# A nanobody against a DUF2285 domain-containing protein

The target is a DUF2285 domain-containing protein from Alphaproteobacteria.

Target sequence: MSDPADVPGEHIPLDTAELTDYDRAHFKHYIMMLDGDAAGASWQEIMRIVFQVDPDADPARCKRRFDAHLSRARWMTRKGYKQLLDEHR

Starting nanobody, numbered sequentially along the chain: QVQLQESGGGLVQAGGSLRLSCAASGSISSFLVIGWYRQAPGKQRELVAHSLSGGTKNYADSVKGRFTISRDNAKNTVYLQMNSLKPEDTAVYYCNAIRVDDDNTLLFYWGQGTQVTVSS

A model of the two together, with the target as the first chain:
């Protein structure tokens, strides 16, 4: 069952320099996407498994969601994780 | 509960090599990040090397080209190969990690540390 309406700000992470509430709700998704991408899985397979959506129903939109989330997950491995370590006392 | 246990520290002459190990009591495939910090006397703890989900590795500028982080998922162990050691590498080296649980909660782990001393 797909959501009745996707709001871009609610289903796509913000491209910002700081961790967001959306990021904190999606850490596990980011890990799964990074591992799947590194293992050579297709973007369709990743979206089907990680977000439990049918990528064939709206491929253009699904690809945009995939690209935005993977880009944010990669930012997590370059910058965001350091913010998490700095927050831990 | 995951525990991290370091080993491999010791005394070595400048130019020498050491390999540190960090054994985890649970699977390291669930970690967002696992790696190494170090703390020299009178200094703040600093990042040395981290291995992240998807295979990304990050290093402090002061160790790039000399240190290599690697994983052995079968042994749930992370290694830090330290080559061309310098006296300024002298520090206690700590393994640390962030795990994401099923509730998307972050769990932070630190080992007890292993001393590395590099004599000139």
């Amino acid at each position: 069952m797909s959501d009745p309406a996707d709001v871009p700000g609610e289903h796509i992470p913000l491209d910002t320099a700081e961790l967001t509430d959306y990021d904190r709700a999606h850490f596990k998704h980011y890990i799964m996407m990074l591992d799947g991408d590194a293992a050579g899985a297709s973007w369709q397979e990743i979206m089907r498994i990680v977000f439990q959506v049918d990528p064939d129903a709206d491929p253009a939109r699904c690809k945009r969601r995939f690209d935005a989330h993977l880009s944010r997950a990669r930012w997590m491995t370059r910058k965001g994780y350091k913010q998490l370590l700095d927050e831990h006392r | 509960q995951v525990q991290l246990q370091e080993s491999g520290g010791g005394l070595v002459q400048a130019g020498g090599s050491l390999r540190l190990s960090c054994a985890a009591s649970g699977s390291i495939s669930s970690f967002l990040v696992i790696g190494w910090y170090r703390q020299a006397p009178g200094k703040q703890r600093e990042l040395v090397a981290h291995s992240l989900s998807g295979g990304t590795k990050n290093y402090a500028d002061s160790v790039k080209g000399r240190f290599t982080i690697s994983r052995d998922n079968a042994k749930n162990t992370v290694y830090l190969q330290m080559n061309s050691l310098k006296p300024e590498d002298t520090a206690v080296y700590y393994c640390n990690a962030i795990r994401v649980d099923d509730d998307n909660t972050l769990l932070f782990y630190w080992g007890q540390g292993t001393q590395v001393t590099v004599s000139s």

All structures and outcomes here are computed predictions, and no affinity was measured.

## 1. D102Q/N104Y/F108L

The CDR3 variant D102Q/N104Y/F108L scored far below the starting design in silico and was discarded. Originally, the binder's Asn104 hydrogen-bonded to the backbone of target Ala25, Phe108 lay against target Leu84 and His88, and Asp102 had no steady partner. The variant could not be placed reliably, leaving the cause open.

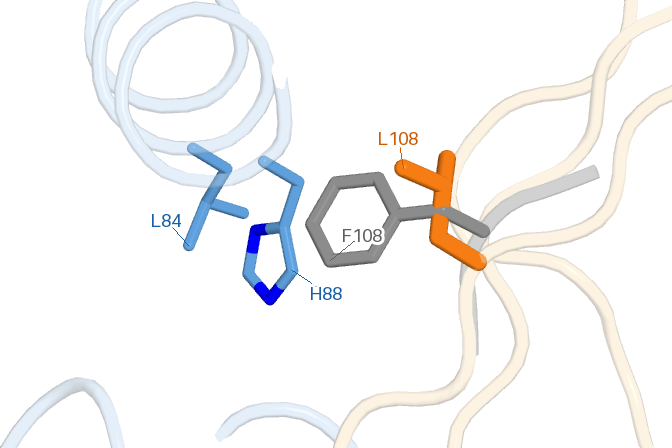
F108L beside target Leu84 and His88, with the old side chain gray, the new one orange and target residues blue. These views use one predicted model apiece and draw its polar contacts as dashes; the text follows the consensus of the predictions, so the two can differ.

## 2. I34V/S53I/R99S/F108V

With I34V/S53I/R99S/F108V, the modelled interaction got stronger, and this became the best design so far. The smaller Val108 kept target His88 but gave up Leu84. Binder Val34 and Ile53 only grazed the target, and position 99 still had no steady contact. Elsewhere, binder Leu52, Asn96 and Leu106 gained packing against target Asp35, Leu85 and Arg24, respectively, suggesting a better overall seating that cannot be credited to one mutation.

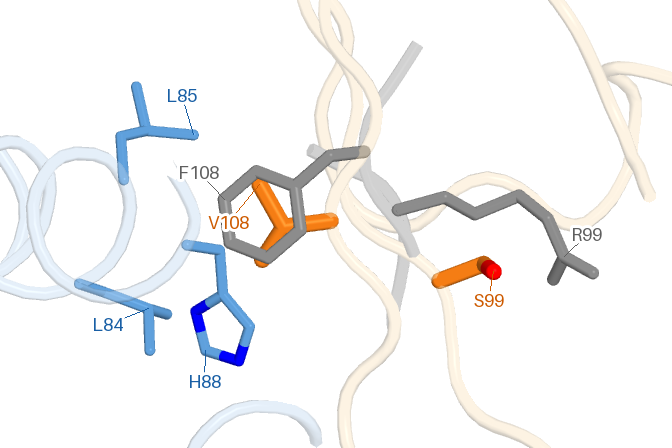
F108V and R99S, shown with target Leu84, Leu85 and His88.

## 3. L32I/G54N/I98L

L32I/G54N/I98L brought a large predicted loss and gave no dependable pose. In the best design so far, Leu32 in CDR1 rested on target Phe27 and Lys28, Ile98 in CDR3 covered Phe27, Tyr81, Leu84 and Leu85, and the Gly54 backbone in CDR2 hydrogen-bonded to Asp35. Swapping leucine and isoleucine preserves hydrophobicity but moves a branch, which may have mattered, as may the loss of glycine's flexibility.

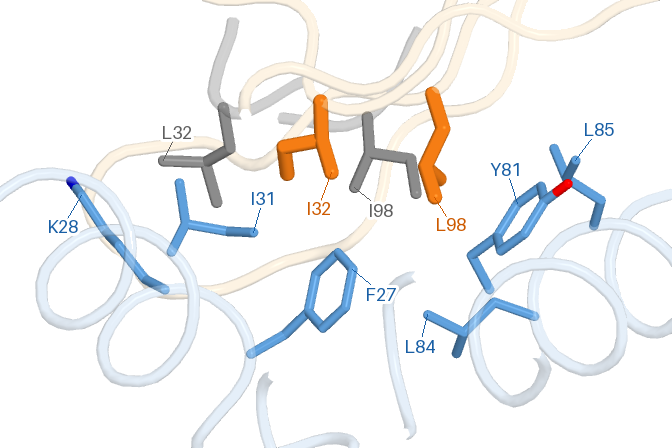
I98L and L32I near target Phe27, Lys28, Tyr81 and Leu85.

## 4. G54A/T56S/L106M

G54A/T56S/L106M was computed to be strongly unfavorable. Binder Met106 met the same target residues as leucine had (Arg24, Phe27 and Leu84), and Ala54 kept its backbone bond to target Asp35 while adding packing there. Ser56 retained the side-chain hydrogen bond to Asp35 but lost the backbone one. Threonine's methyl group may help position this loop, though the mutations were not separated.

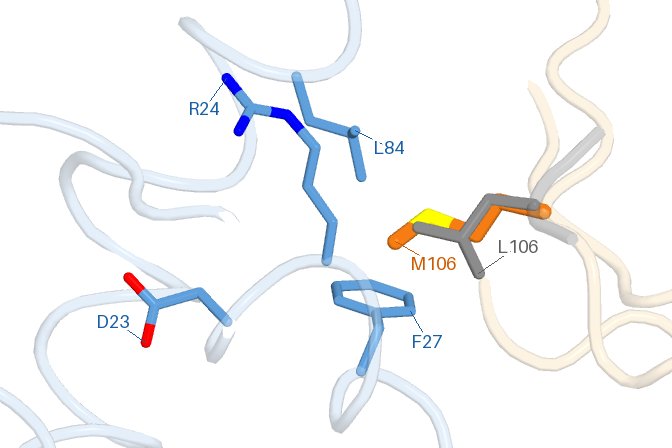
L106M beside target Arg24, Phe27 and Leu84.

## 5. N58E/N96D/V108W

N58E/N96D/V108W fell far short of the best design so far in silico, with no convincing complex. Binder Asn96 had hydrogen-bonded to target Tyr81 and packed against Leu85, so aspartate would put a charge beside a hydrophobic surface. Trp108 might also crowd target His88. Binder Asn58 had only brushed target Thr77.

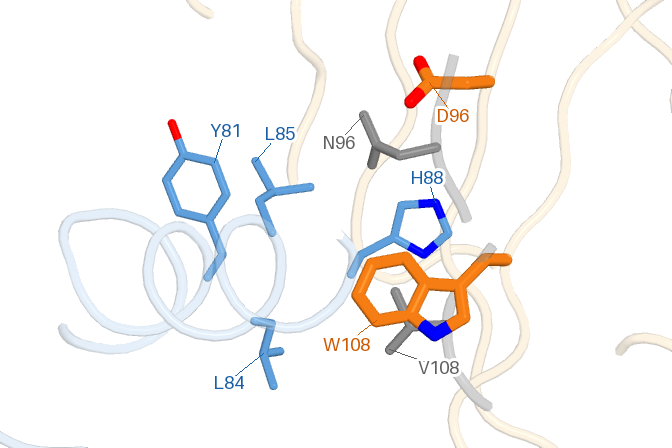
V108W and N96D with target Tyr81, Leu85 and His88.

## 6. G35Y/H50Y/G54W/N104T

The modelled interaction got weaker with G35Y/H50Y/G54W/N104T. Binder Tyr35 packed on target Tyr81, but Tyr50 held only Thr77, where histidine had touched both. Trp54 added packing on target Met32 and Asp35, Thr104 remained peripheral, and binder Asp103 formed a salt bridge with target Lys28. Meanwhile, binder Val33 lost Tyr81, and framework Tyr37 lost Lys82 and Leu85. The added bulk appeared to displace more useful contacts than it created.

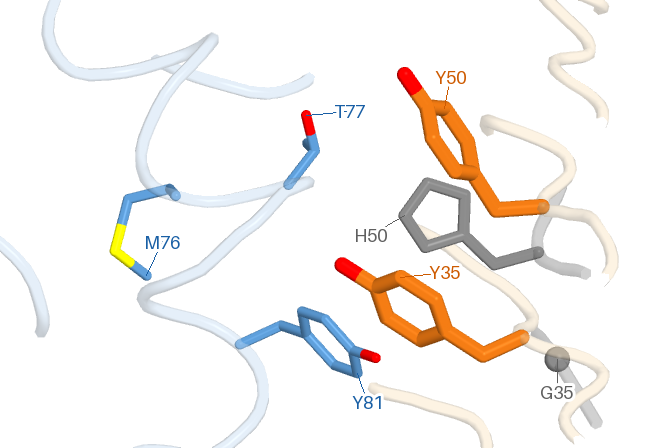
H50Y and G35Y near target Met76, Thr77 and Tyr81.

## 7. L52F/T56Q/L106F

A large predicted loss followed L52F/T56Q/L106F, whose placement was uncertain. Binder Leu52 had fitted against target Ile31, Leu34 and Asp35, and Leu106 against Arg24, Phe27 and Leu84. Rigid rings may have suited these sites poorly, and Gln56 removed the threonine hydroxyl that had bonded to target Asp35.

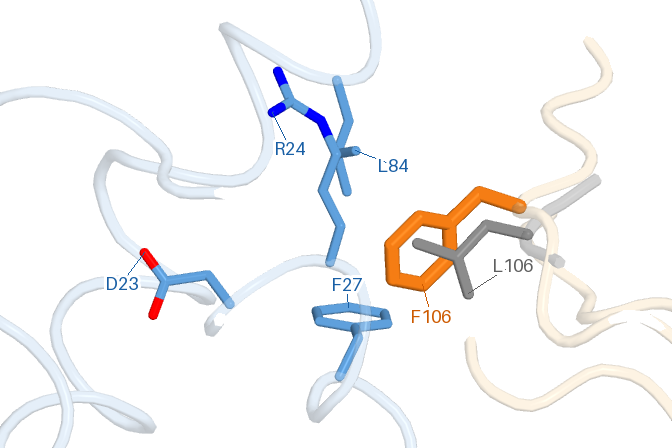
L106F with target Asp23, Arg24, Phe27 and Leu84.

## 8. L32F/L52I/G55E/I98V

L32F/L52I/G55E/I98V badly underperformed in silico. The binder adopted a different pose, with Phe32 on target Phe27, Ile31 and Tyr81, Ile52 shifted to Thr77 and Tyr81, and Val98 touching only Leu85. Glu55 made no steady contact. Its charge may have been unwelcome near target Asp35, which glycine had skimmed, but the rearrangement obscured individual effects.

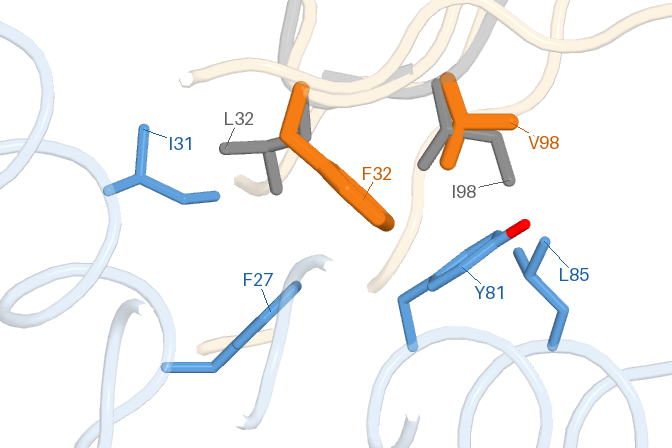
L32F and I98V with target Phe27, Ile31, Tyr81 and Leu85, the earlier binder superimposed on the variant's pose.

## 9. L32M/V33S/G54A/L106F

L32M/V33S/G54A/L106F scored far below the best design so far, and its modelled pose was unreliable. Binder Val33 had nestled against target Phe27, Ile31 and Tyr81, a hydrophobic patch that a small, polar serine would cover poorly. The variant also altered the binder's Leu32 and repeated G54A and L106F from earlier losses, so several causes were plausible.

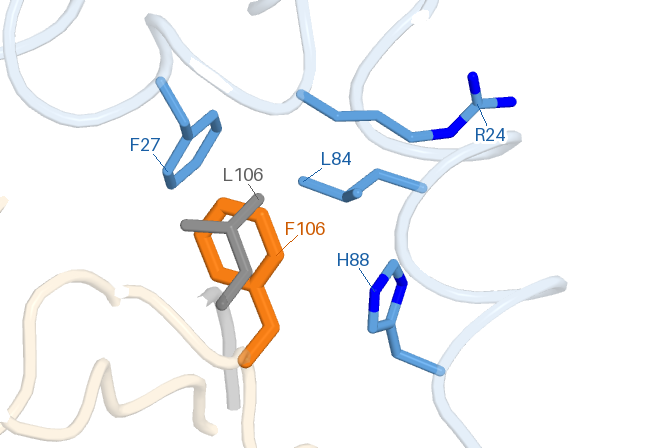
L106F among target Arg24, Phe27, Leu84 and His88.

## 10. I98V/D103S/L106P

I98V/D103S/L106P produced a predicted gain and was carried forward as the best design so far. Binder Val98 kept target Phe27 and Tyr81 while releasing Leu84 and Leu85. Pro106 kept Arg24 and Leu84 but left Phe27, and position 103 had no steady contact before or after.

The contacts did not explain the gain. Proline may have stiffened CDR3 in a useful shape, or removing Asp103's charge may have helped. I98V had also appeared in variant 8, showing that one mutation can accompany opposite outcomes.

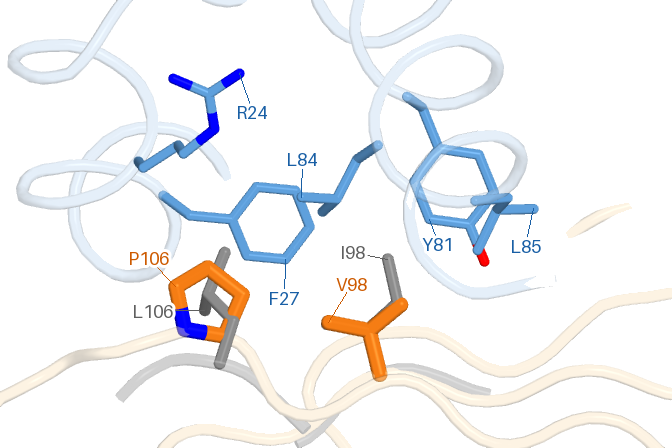
I98V and L106P against target Arg24, Phe27, Tyr81, Leu84 and Leu85.

## 11. L32N/V33W/G54H/T56H

The modelled interaction got much weaker with L32N/V33W/G54H/T56H, and no trustworthy pose emerged. In CDR1, a polar residue replaced the leucine on target Phe27, and a very large one replaced the valine beside Ile31 and Tyr81. In CDR2, histidines replaced the residues that had hydrogen-bonded to target Asp35. Either region could have been responsible.

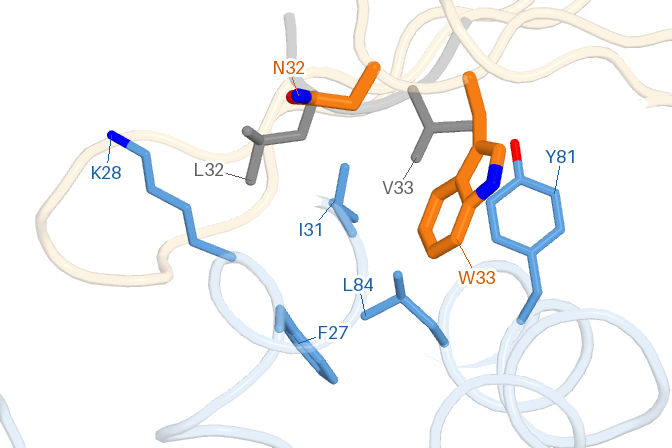
V33W and L32N near target Phe27, Lys28, Ile31 and Tyr81.

## 12. L52Y/P106V/V108I

L52Y/P106V/V108I was computed to be highly unfavorable and lacked a well-defined complex. As in variant 7, a ring replaced binder Leu52, consistent with limited room beside target Ile31 and Leu34. However, Val106 also removed proline's backbone constraint, and Ile108 enlarged the side chain facing target Leu85 and His88.

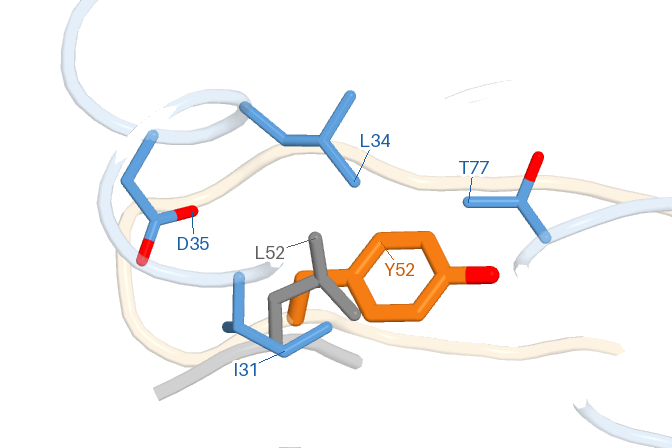
L52Y beside target Ile31, Leu34, Asp35 and Thr77.

## 13. G54K/G55H/T56F

The CDR2 variant G54K/G55H/T56F underperformed the best design so far in silico. All three new residues made backbone hydrogen bonds to target Asp35. His55 also bonded to it through its side chain and packed on Ala38 and Ala39, while Phe56 reached Leu34, Ala38 and Thr77. Yet the threonine hydroxyl was gone, binder Leu52 lost Asp35, and framework Trp110 lost its bond to the backbone of target Leu85. Richer local contacts seemed to come at the expense of the wider fit.

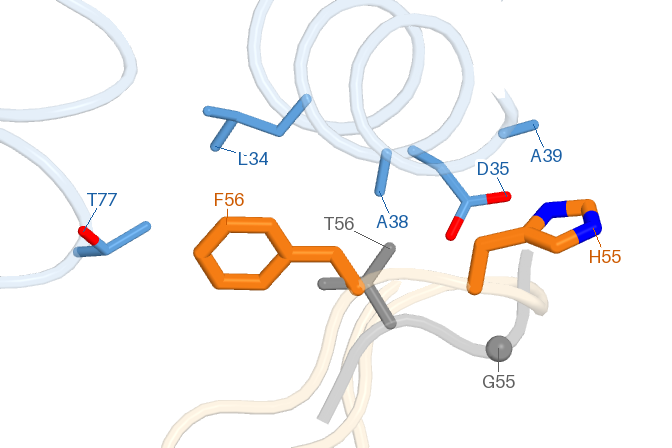
T56F and G55H with target Leu34, Asp35, Ala38, Ala39 and Thr77.

## 14. I53A/G54E/V100I

I53A/G54E/V100I led to a steep predicted loss, without a credible pose. Binder Ile53 and Val100 had made only glancing contacts, whereas the Gly54 backbone had bonded to target Asp35. Glutamate there would bring like charges together, although neutral and positive replacements had also accompanied losses, so glycine's shape may matter as well.

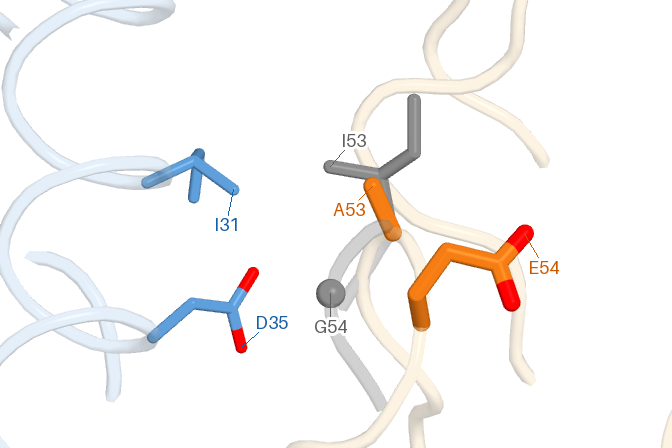
G54E and I53A near target Ile31 and Asp35, with the variant superimposed on the earlier design's pose.

## 15. V33I/G55K/T56Y

V33I/G55K/T56Y scored far lower in silico than the best design so far. Binder Ile33 retained valine's partners, and Lys55 formed no salt bridge with nearby target Asp35. Tyr56 packed on target Leu34 and Ala38 and kept the backbone bond to Asp35, but lost the side-chain bond. That may have contributed, though the contacts hardly explained so large a drop.

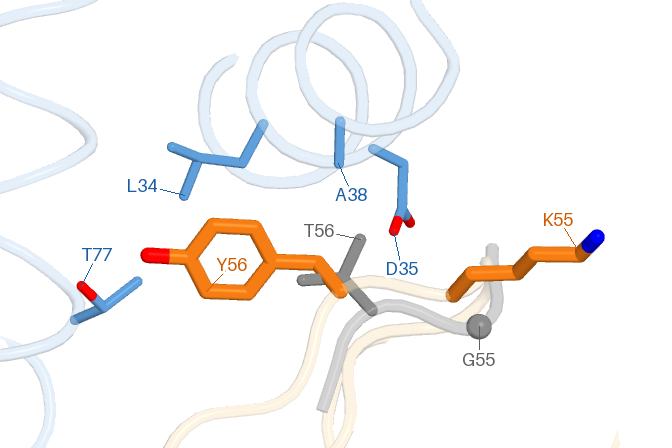
T56Y and G55K near target Leu34, Asp35 and Ala38.

## 16. L32S/T56S/V100I/V108I

With L32S/T56S/V100I/V108I, the modelled interaction weakened sharply. Binder Ser32 let go of target Phe27 and Lys28, which Ile100 now touched. Ile108 added target Leu84, but binder Pro106 traded Arg24 for Phe27, and Trp110 lost its bond to the Leu85 backbone. Ser56 kept its bonds to target Asp35 this time, so the loss more likely arose from the altered packing.

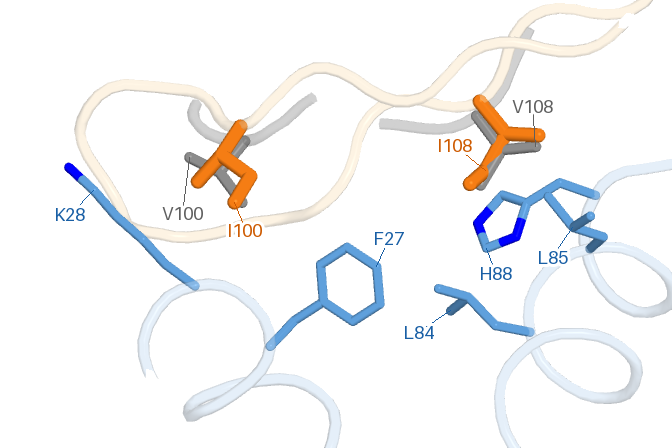
V108I and V100I with target Phe27, Lys28, Leu84, Leu85 and His88.

## 17. I53L/G55Q/V108I

I53L/G55Q/V108I was computed to be very unfavorable. Binder Leu53 gained a backbone bond to target Asp35, Gln55 barely reached it, and Ile108 again added Leu84. However, binder His50 lost target Thr77, Leu52 lost its packing on Asp35, and Thr56 lost its backbone bond there. CDR2 had apparently slipped from its earlier seat.

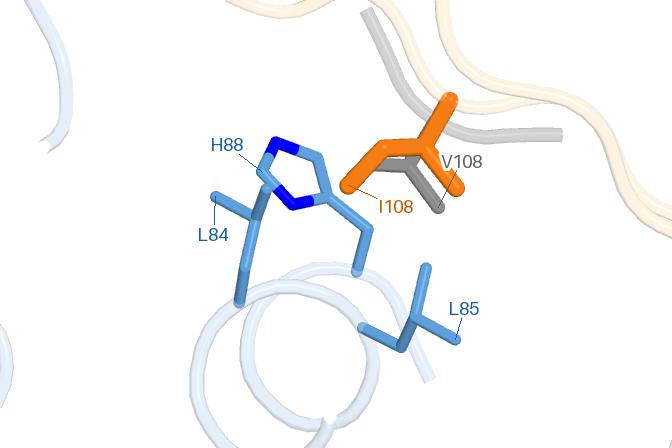
V108I beside target Leu84, Leu85 and His88.

## 18. I53Y/G54I/T56S/V100Y

A large predicted loss came with I53Y/G54I/T56S/V100Y. Binder Tyr53 and Ile54 both made backbone bonds to target Asp35, and Tyr100 packed on Lys28. Ser56 kept only its side-chain bond, while binder Leu52 lost Asp35 and Asn96 lost Leu85. Once more, new contacts from bulkier residues did not seem to compensate for established ones.

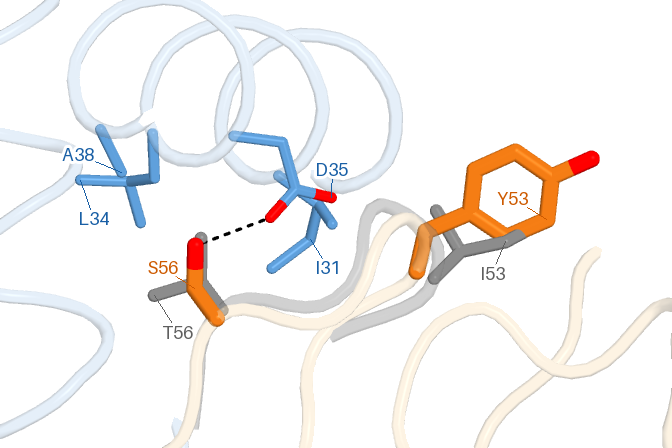
T56S and I53Y near target Ile31, Leu34, Asp35 and Ala38.

## 19. H50R/I53R/V98Y

H50R/I53R/V98Y underperformed by a wide margin in silico. Binder Arg50 added a hydrogen bond to the backbone of target Thr77, Arg53 merely skimmed Asp35, and Tyr98 extended to Ile31 and Leu84. In exchange, binder Leu32 lost Phe27, Tyr37 lost Tyr81, and Pro106 lost Arg24. The larger side chains may have pushed their neighbors off the target.

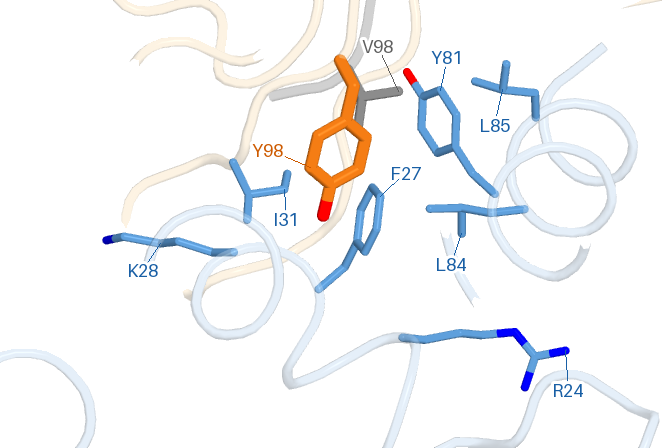
V98Y among target Phe27, Ile31, Tyr81 and Leu84.

## The best design

Variant 10 was the overall best, combining I34V/S53I/I98V/R99S/D103S/L106P/F108V. It scored far above the starting design in silico, with a confidently modelled interface.

Final sequence: QVQLQESGGGLVQAGGSLRLSCAASGSISSFLVVGWYRQAPGKQRELVAHSLIGGTKNYADSVKGRFTISRDNAKNTVYLQMNSLKPEDTAVYYCNAVSVDDSNTPLVYWGQGTQVTVSS

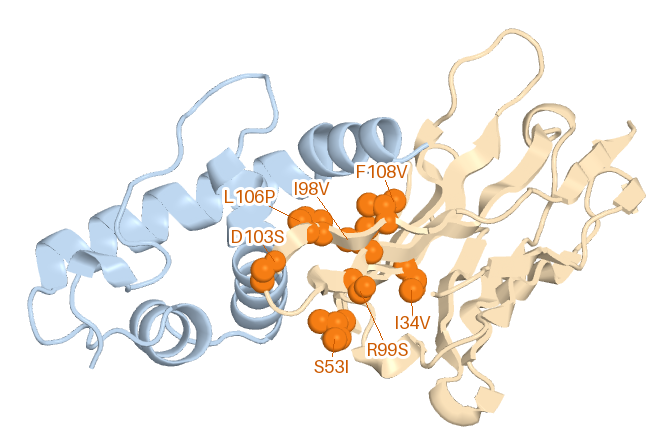
The final complex, with the target pale blue, the binder pale orange and side chains that differ from the start as orange spheres.

## What the predictions favor

The predictions favored modest hydrophobic side chains on the target's helical surface around Phe27, Ile31, Tyr81, Leu84 and Leu85. Binder Leu32, Val33 and Val98 shared Phe27, while Pro106 met Arg24 and Leu84, and Val108 met Leu85 and His88. Both gains included smaller residues in CDR3.

At target Asp35, the favored arrangement was a compact CDR2, with Leu52 packing alongside, Gly54 offering its backbone, and Thr56 bonding through both backbone and hydroxyl. Around target Tyr81, binder His50 supplied a ring for packing and Asn96 a neutral hydrogen-bonding partner. The framework also contributed: Tyr37 packed on target Tyr81, Lys82 and Leu85, Trp110 bonded to the Leu85 backbone, and Arg45 paired with Asp86, despite lying near the like-charged Arg89.

Every variant that replaced binder Leu32, Val33, Leu52, Gly54 or Thr56 was predicted to be worse, although no mutation was tested alone. The models argued against added bulk at these sites or in CDR3, acidic residues near target Asp35, and new contacts won by unseating existing ones.